A binder for this site on a Pseudomonadota DNA (cytosine-5-)-methyltransferase faces a chemical problem: greasy side chains lie among charged and polar ones, and it must cover the former without leaving the latter unpartnered. Every structure and outcome here is computed, so nothing said about binding has been measured.

Target sequence: MKNKIQNQLDNIVTLNNEKFTFIDLFAGIGGFRIAMENVGGRCVFSSEWDDKARQTYQVNFNDIPYGDITLKETKAAIPSKFDVLTAGFPCQPFSIAGVSKKKSLGRETGFLDKAQGTLFFDVAEIIGKHRPKIFLLENVKNLVSHDKGNTFKVIKGTLEELDYQIFYHVMNEKYYVHQNRERIFIVGFDIQY

Starting minibinder: SREEREREFERSFREFEERMEILLDMLDEAEEKGDIERVERIWAVIFLEAFSMYPPIVEFRRS

Here is the predicted structure of the unmutated complex.
Amino acid sequence: MKNKIQNQLDNIVTLNNEKFTFIDLFAGIGGFRIAMENVGGRCVFSSEWDDKARQTYQVNFNDIPYGDITLKETKAAIPSKFDVLTAGFPCQPFSIAGVSKKKSLGRETGFLDKAQGTLFFDVAEIIGKHRPKIFLLENVKNLVSHDKGNTFKVIKGTLEELDYQIFYHVMNEKYYVHQNRERIFIVGFDIQY
Amino acid sequence: SREEREREFERSFREFEERMEILLDMLDEAEEKGDIERVERIWAVIFLEAFSMYPPIVEFRRS
């Protein structure tokens, strides 16, 4: 098993001739786009509302991201079909009590909108509507421990209720001796046929 | 048959889950060494392995 994986790592460029499409939410300066394009991805939609990030993104890719993903017209601009969703959504607190009031969250009814950064639920709505094969979400590590772990439990449960298998991994940015920047990556795989 | 394709998907997904555990361990090792190129390659493998589980689009276009 491990030797087979090591061979894949050594030969990945020669094995990767697949083309796929992806969308780049909360794109920042385009880090996910660079990574996805390196493995054969074609970006078909991007959003970022911070003016400085949008300017850098335009210089790097000659594309202007759409603005606020929470707006109906922005969501309407998302292509109906694509293979991968990437999102580096901001970490914002939200009340677990408000989420539990919608027991059918993410199935047949809409999500609750909340002033306390319901941006995750905007992403979940997009995932539920468009059904990417794979999504890759990124946030700060503190997401796992936030609200005694209840925030992450809600996130994981919401995505699993959408019929995705979830894996996560915490990465430590040890390249800065005096900075401890840890991030969580949440990867989802569509288990629907 | 549809039932055969569902069993094959479930088996492939279980095999992917096992490989995912190994890939995550390798990711930890690469991070400890600060090997950014290897970290990126491991994520690419994770993505390509996951994508290989899905049959040609024909069966998913009509959901």
């Amino acid at each position: 098993m491990k030797n087979k994986i090591q061979n894949q790592l050594d030969n990945i460029v020669t094995l990767n001739n697949e083309k796929f499409t992806f969308i780049d939410l909360f794109a920042g300066i385009g880090g996910f786009r660079i990574a996805m394009e390196n493995v054969g991805g074609r970006c078909v939609f991007s959003s970022e509302w911070d003016d400085k990030a949008r300017q850098t993104y335009q210089v790097n890719f000659n594309d202007i991201p759409y603005g606020d993903i929470t707006l109906k017209e922005t969501k309407a601009a998302i292509p109906s079909k694509f293979d991968v969703l990437t999102a580096g959504f901001p970490c914002q607190p939200f009340s677990i009590a408000g989420v539990s009031k919608k027991k059918s969250l993410g199935r047949e009814t809409g999500f609750l909108d909340k002033a306390q950064g319901t941006l995750f639920f905007d992403v979940a709505e997009i995932i539920g509507k468009h059904r990417p094969k794979i999504f890759l979400l990124e946030n700060v590590k503190n997401l796992v421990s936030h609200d005694k772990g209840n925030t992450f439990k809600v996130i994981k449960g919401t995505l699993e209720e959408l019929d995705y298998q979830i894996f996560y991994h915490v990465m430590n940015e040890k390249y800065y001796v005096h900075q401890n920047r840890e991030r969580i990556f949440i990867v989802g795989f569509d288990i629907q046929y | 048959s549809r039932e055969e394709r569902e069993r094959e998907f479930e088996r492939s997904f279980r095999e992917f889950e096992e490989r995912m555990e190994i890939l995550l361990d390798m990711l930890d090792e690469a991070e400890e060494k600060g090997d950014i190129e290897r970290v990126e390659r491991i994520w690419a493998v994770i993505f390509l392995e996951a994508f290989s589980m899905y049959p040609p689009i024909v069966e998913f276009r009509r959901s």

The starting minibinder has two helices and no reliably modelled position on the target. Each trial mutates the best design so far, called the template, and is compared with it.

## Trial 1

With the binder's contacts unknown, what follows from R5I in its first helix and W43R and A50L in its second?

Prediction: Predicted affinity falls. The variant has no dependable placement either, so contacts cannot explain why.

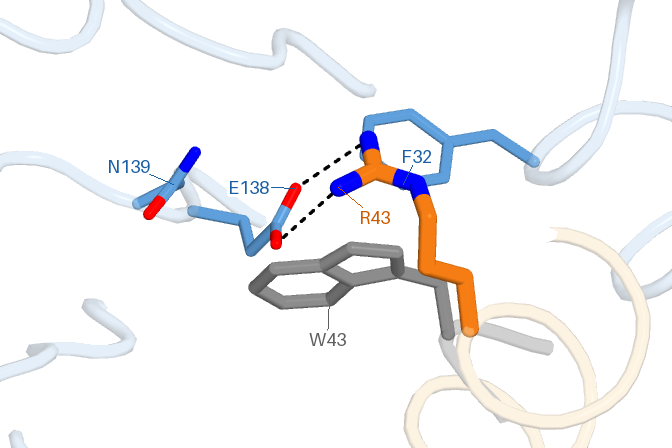
W43R near target Phe32, Glu138 and Asn139, with the old binder overlaid on the new pose (old side chain gray, new orange, target residues blue). Dashes in these pictures mark polar contacts in a single prediction; the text goes by what most predictions agree on, which may be fewer bonds.

## Trial 2

M20F puts a ring on the first helix, and A50K a positive charge on the second. How does the binder respond?

Prediction: The pair is predicted to diminish binding. Placement remains uncertain, and neither mutation can be singled out.

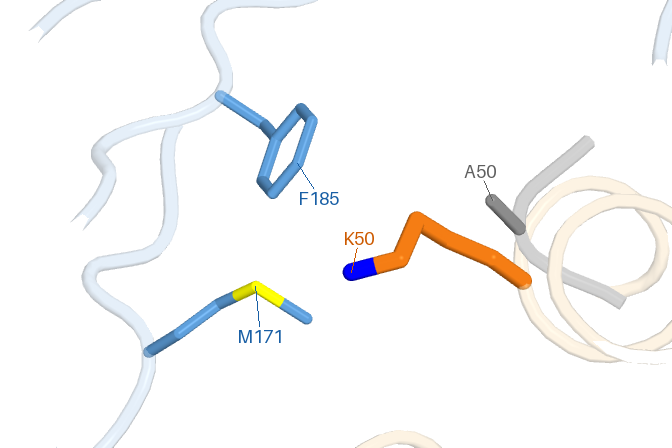
A50K near target Met171 and Phe185, with the old binder overlaid on the new pose.

## Trial 3

What happens when glutamine replaces an acid in the first helix (E29Q) and a nonpolar residue in the second (M53Q)?

Prediction: Predicted affinity decreases, with no trustworthy contacts to suggest a cause.

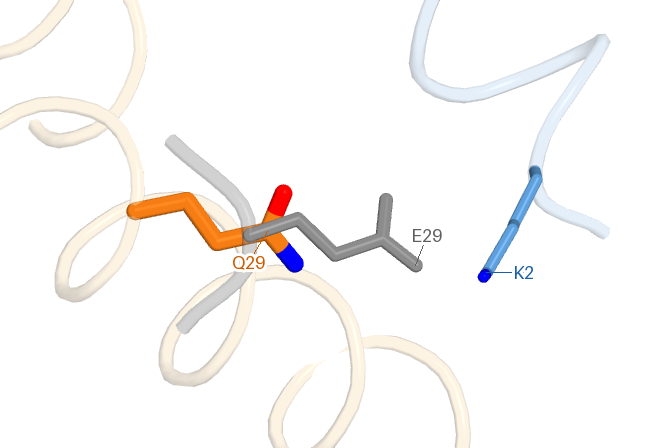
E29Q beside target Lys2.

## Trial 4

F16M removes a ring from the first helix, while I42L reshapes a side chain and F51H adds polarity in the second. What is their effect?

Prediction: Together they are predicted to be harmful. The binder's position is still unresolved, and so is the reason.

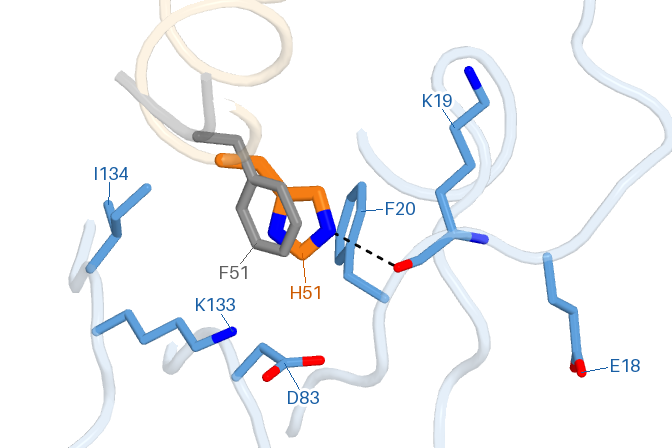
F51H near target Phe20, Lys133 and Ile134.

## Trial 5

G34M gives a side chain to the binder's connecting loop, and V45I enlarges one in the second helix. How do they fare?

Prediction: The mutations are predicted to be harmless, but bring neither a gain nor a settled placement. They are not kept.

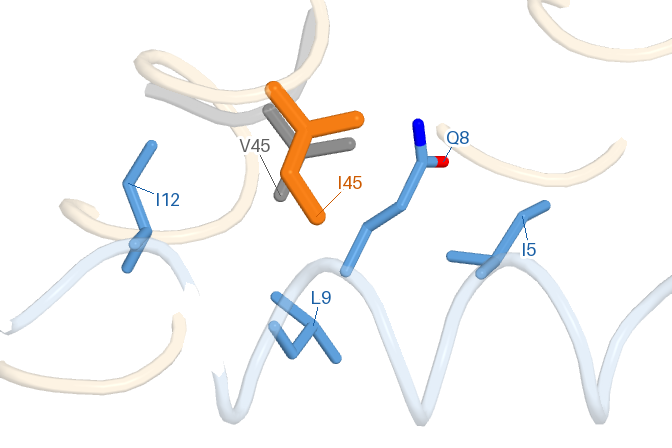
V45I near target Ile5, Gln8, Leu9 and Ile12.

## Trial 6

What comes of G34A in the loop, combined with I36L and the charge-removing E49V in the second helix?

Prediction: Predicted binding is diminished, again without a reliable structure to interpret. The starting design remains the template.

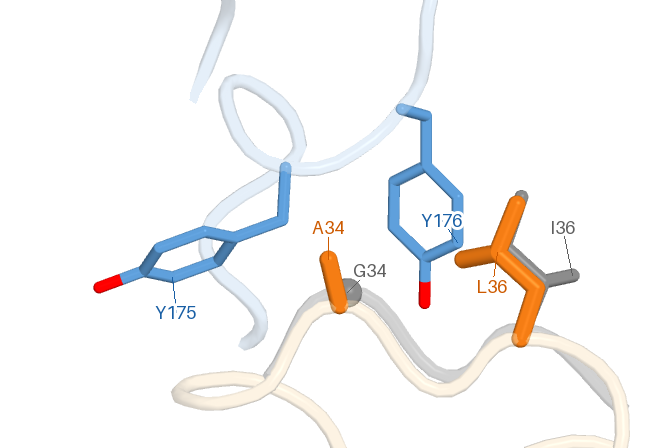
I36L and G34A with target Tyr175 and Tyr176.

## Trial 7

Y54R trades an aromatic ring in the second helix for a positive charge. What does this do?

Prediction: This mutation alone is predicted to destabilize the complex. Tyrosine seems to suit the position better, though neither version is placed well enough to show why.

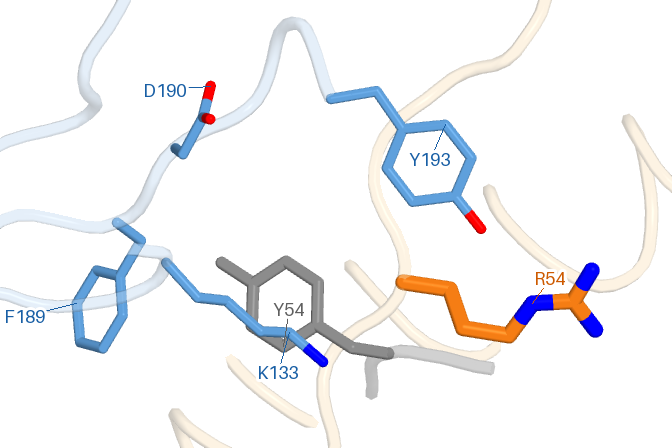
Y54R near target Lys133, Phe189, Asp190 and Tyr193.

## Trial 8

L24F adds a ring to the first helix, while W43R and A44S make the second more polar. None of the old residues has known partners. What is the result?

Prediction: Predicted affinity rises sharply, and the variant, now confidently placed, becomes the template. Binder Phe24 lies against Phe167, His169, Met171 and Phe185 on the target's strands. Arg43 forms a salt bridge with target Glu138, while Ser44 touches target Ile12 and hydrogen-bonds to the backbone of Ala35.

A ring on a largely nonpolar surface, supported by polar pairings, plausibly fixes the orientation. No mutation earns the credit alone, and W43R was also part of the unfavorable combination in trial 1.

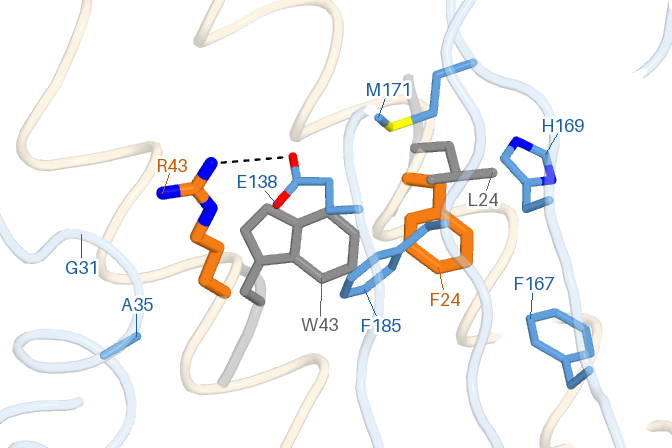
L24F and W43R with target Glu138, Phe167, His169, Met171 and Phe185, the old binder overlaid on the new pose.

## Trial 9

Phe47, in the binder's second helix, rests on target Met36 and Leu136. What does F47M do?

Prediction: It is predicted to boost binding and is carried forward. Met47 keeps target Met36, gives up Leu136, and reaches Val39, Val84 and Ile134. Elsewhere, binder Phe24 gains target Val187, Asp25 hydrogen-bonds to His169 and Asp28 meets Met171, although binder Ile46 leaves Phe185. A nonpolar side chain less bulky than phenylalanine probably lets the helices settle more closely.

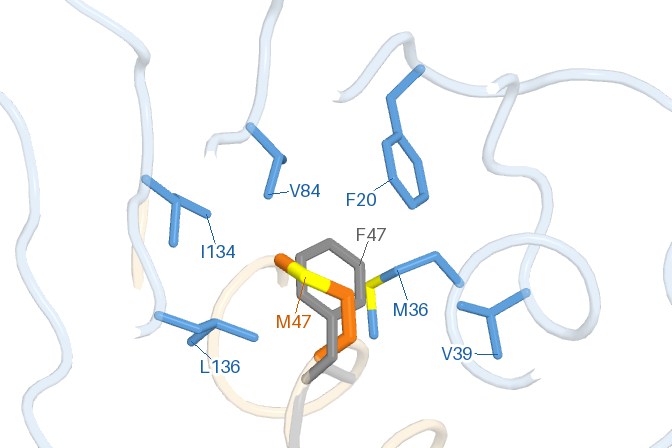
F47M among target Met36, Val39, Val84, Ile134 and Leu136.

## Trial 10

Asp28, in the first helix, touches target Met171 and forms a salt bridge with Arg183. Arg41, in the second, lies against target Leu9. What follows from D28V with R41K?

Prediction: Predicted affinity increases, and both mutations enter the template. Val28 gives up the salt bridge but covers target Met171 and Phe185, while Lys41 contacts Ile12. The added nonpolar packing may outweigh the lost charge pair, though the lysine could also contribute.

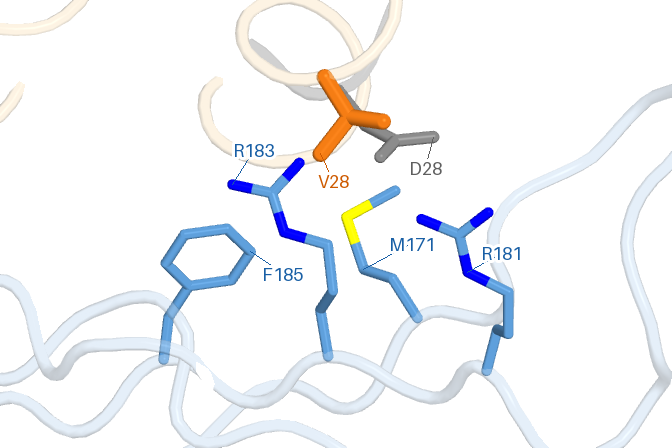
D28V near target Met171, Arg183 and Phe185.

## Trial 11

Binder Phe24 sits on target Phe167, His169, Phe185 and Val187, and Ile42 on Leu9. How do F24W and I42P affect the complex?

Prediction: They are predicted to destabilize it severely, and the binder shifts. Trp24 hydrogen-bonds to target His169 and the Val170 backbone but leaves Phe167 and Val187. Pro42 only grazes Met171. Binder Glu21 and Asp25 lose their contacts with His169, while Phe9 gains target Gln165, Phe189 and Ile191. Proline may distort the second helix, or the larger ring may not fit.

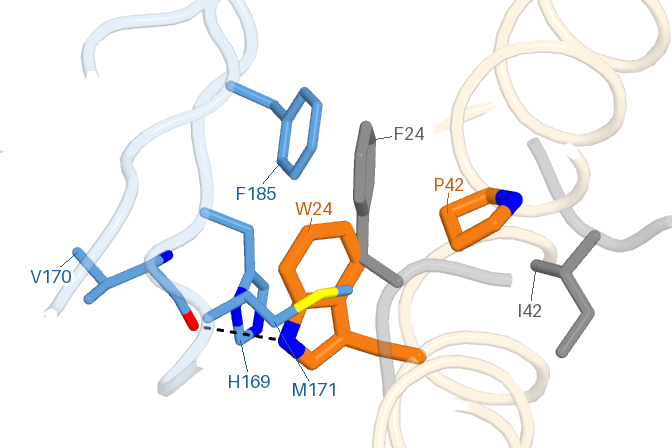
F24W and I42P with target His169, Val170, Met171 and Phe185, the old binder overlaid on the new pose.

## Trial 12

In the second helix, Val45 touches target Gln8 and Leu9, and Met47 touches Met36, Val39, Val84 and Ile134. What do V45L and M47V change?

Prediction: Predicted affinity holds about level, and the template stays. Leu45 keeps the same partners, while Val47 retains only Met36 and Val39. Binder Glu49 loses a hydrogen bond to target Gln8, and Glu18 gains contact with Met1. Both positions seem to tolerate another aliphatic side chain, unless opposing effects cancel.

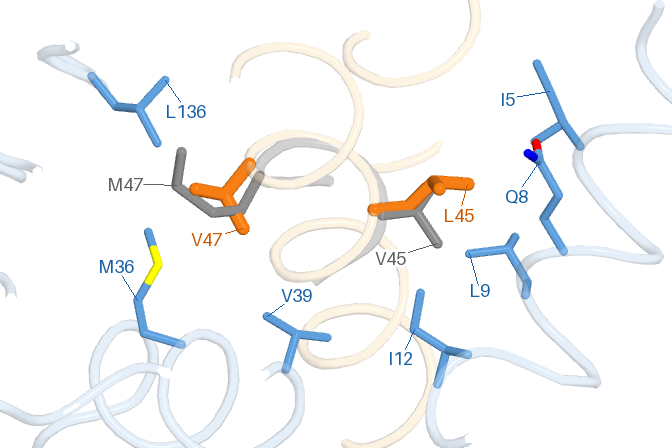
M47V and V45L with target Gln8, Leu9, Met36 and Val39.

## Trial 13

Binder Glu21 lies against target Phe167 and His169, Val28 against Met171 and Phe185, and Phe51 against Phe20, Val84 and Ile134. What happens with E21L, V28N and F51I?

Prediction: Predicted affinity falls steeply. Leu21 hardly reaches His169, and Asn28 just brushes Met171. Ile51 keeps Phe20 and Ile134 but trades Val84 for Val39. Binder Phe24 loses target Val187 and Asp25 its hydrogen bond, although Phe9 and Phe13 gain contacts. The first helix probably loosens its hold around His169, but the blame cannot be divided.

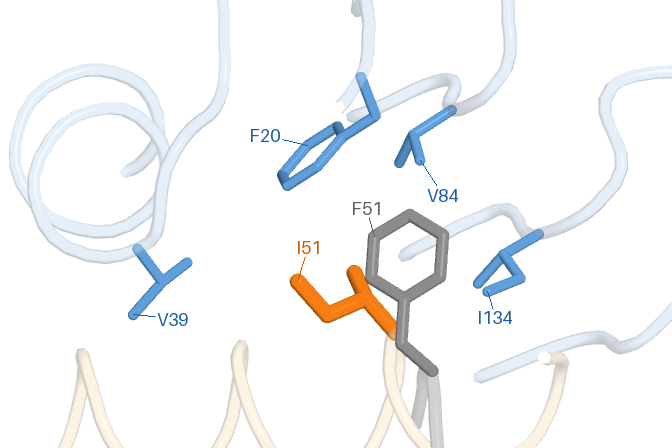
F51I among target Phe20, Val39, Val84 and Ile134.

## Trial 14

Binder Glu32 skims target Glu173, and Met47 nestles among Met36, Val39, Val84 and Ile134. Arg61, near the binder's end, hydrogen-bonds to target Gln165 and rests on Ile191. What do E32Y, M47R and R61M bring?

Prediction: They are predicted to be very harmful, and the binder can no longer be placed reliably. Burying arginine in a greasy pocket is a likely cost, as is losing Arg61's hydrogen bond, but neither is tested alone.

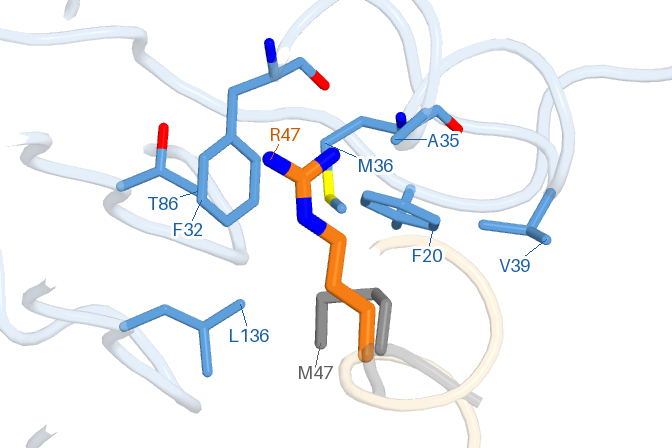
M47R near target Phe32, Met36, Val39 and Leu136, with the variant overlaid on the template's pose.

## Trial 15

Ile46, in the second helix, makes slight contact with target Leu136, while Arg61 engages Gln165 and Ile191. How does I46K with R61H fare?

Prediction: Predicted affinity decreases greatly, and the modelled placement becomes unreliable. Lysine may bring charge too near nonpolar surface, and histidine may be too short to stand in for arginine. Both variants lacking Arg61 do badly, but each also adds a charge elsewhere.

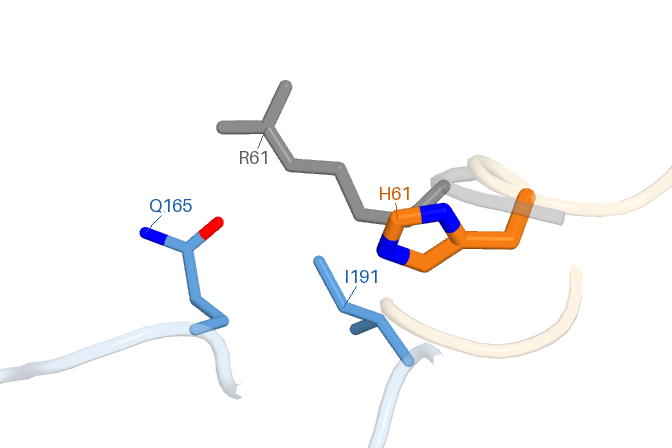
R61H near target Gln165 and Ile191, with the variant overlaid on the template's pose.

## What the target wants

The best design comes from trial 10 and carries L24F, D28V, R41K, W43R, A44S and F47M. It is predicted to bind far better than the start, with a confidently modelled interface.

Final minibinder: SREEREREFERSFREFEERMEILFDMLVEAEEKGDIERVEKIRSVIMLEAFSMYPPIVEFRRS

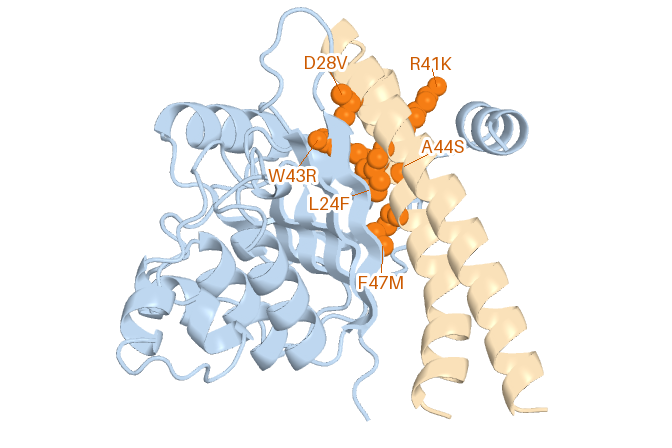
The final complex, with the target pale blue, the binder pale orange and side chains that differ from the start as orange spheres.

The predictions favor a nonpolar core spread over both binder helices. On the first, Phe24 and the compact Val28 cover the target's strands from Phe167 and Met171 to Phe185 and Val187. On the second, position 47 suits an aliphatic side chain such as methionine facing target Met36 and Val39, while the rings of Phe51 and Tyr54 rest on target Ile134.

Around this core, the favored design matches polar groups: binder Arg43 with target Glu138, Glu31 with Arg183, Asp25 with His169, Ser44 with the Ala35 backbone, and Arg61 with Gln165.

The predictions argue against arginine at binder position 54. Less certainly, since these mutations came in combinations, they disfavor positive charge at 46 or 47, proline at 42, tryptophan at 24, a polar residue at 28, and replacing Phe51 or Arg61.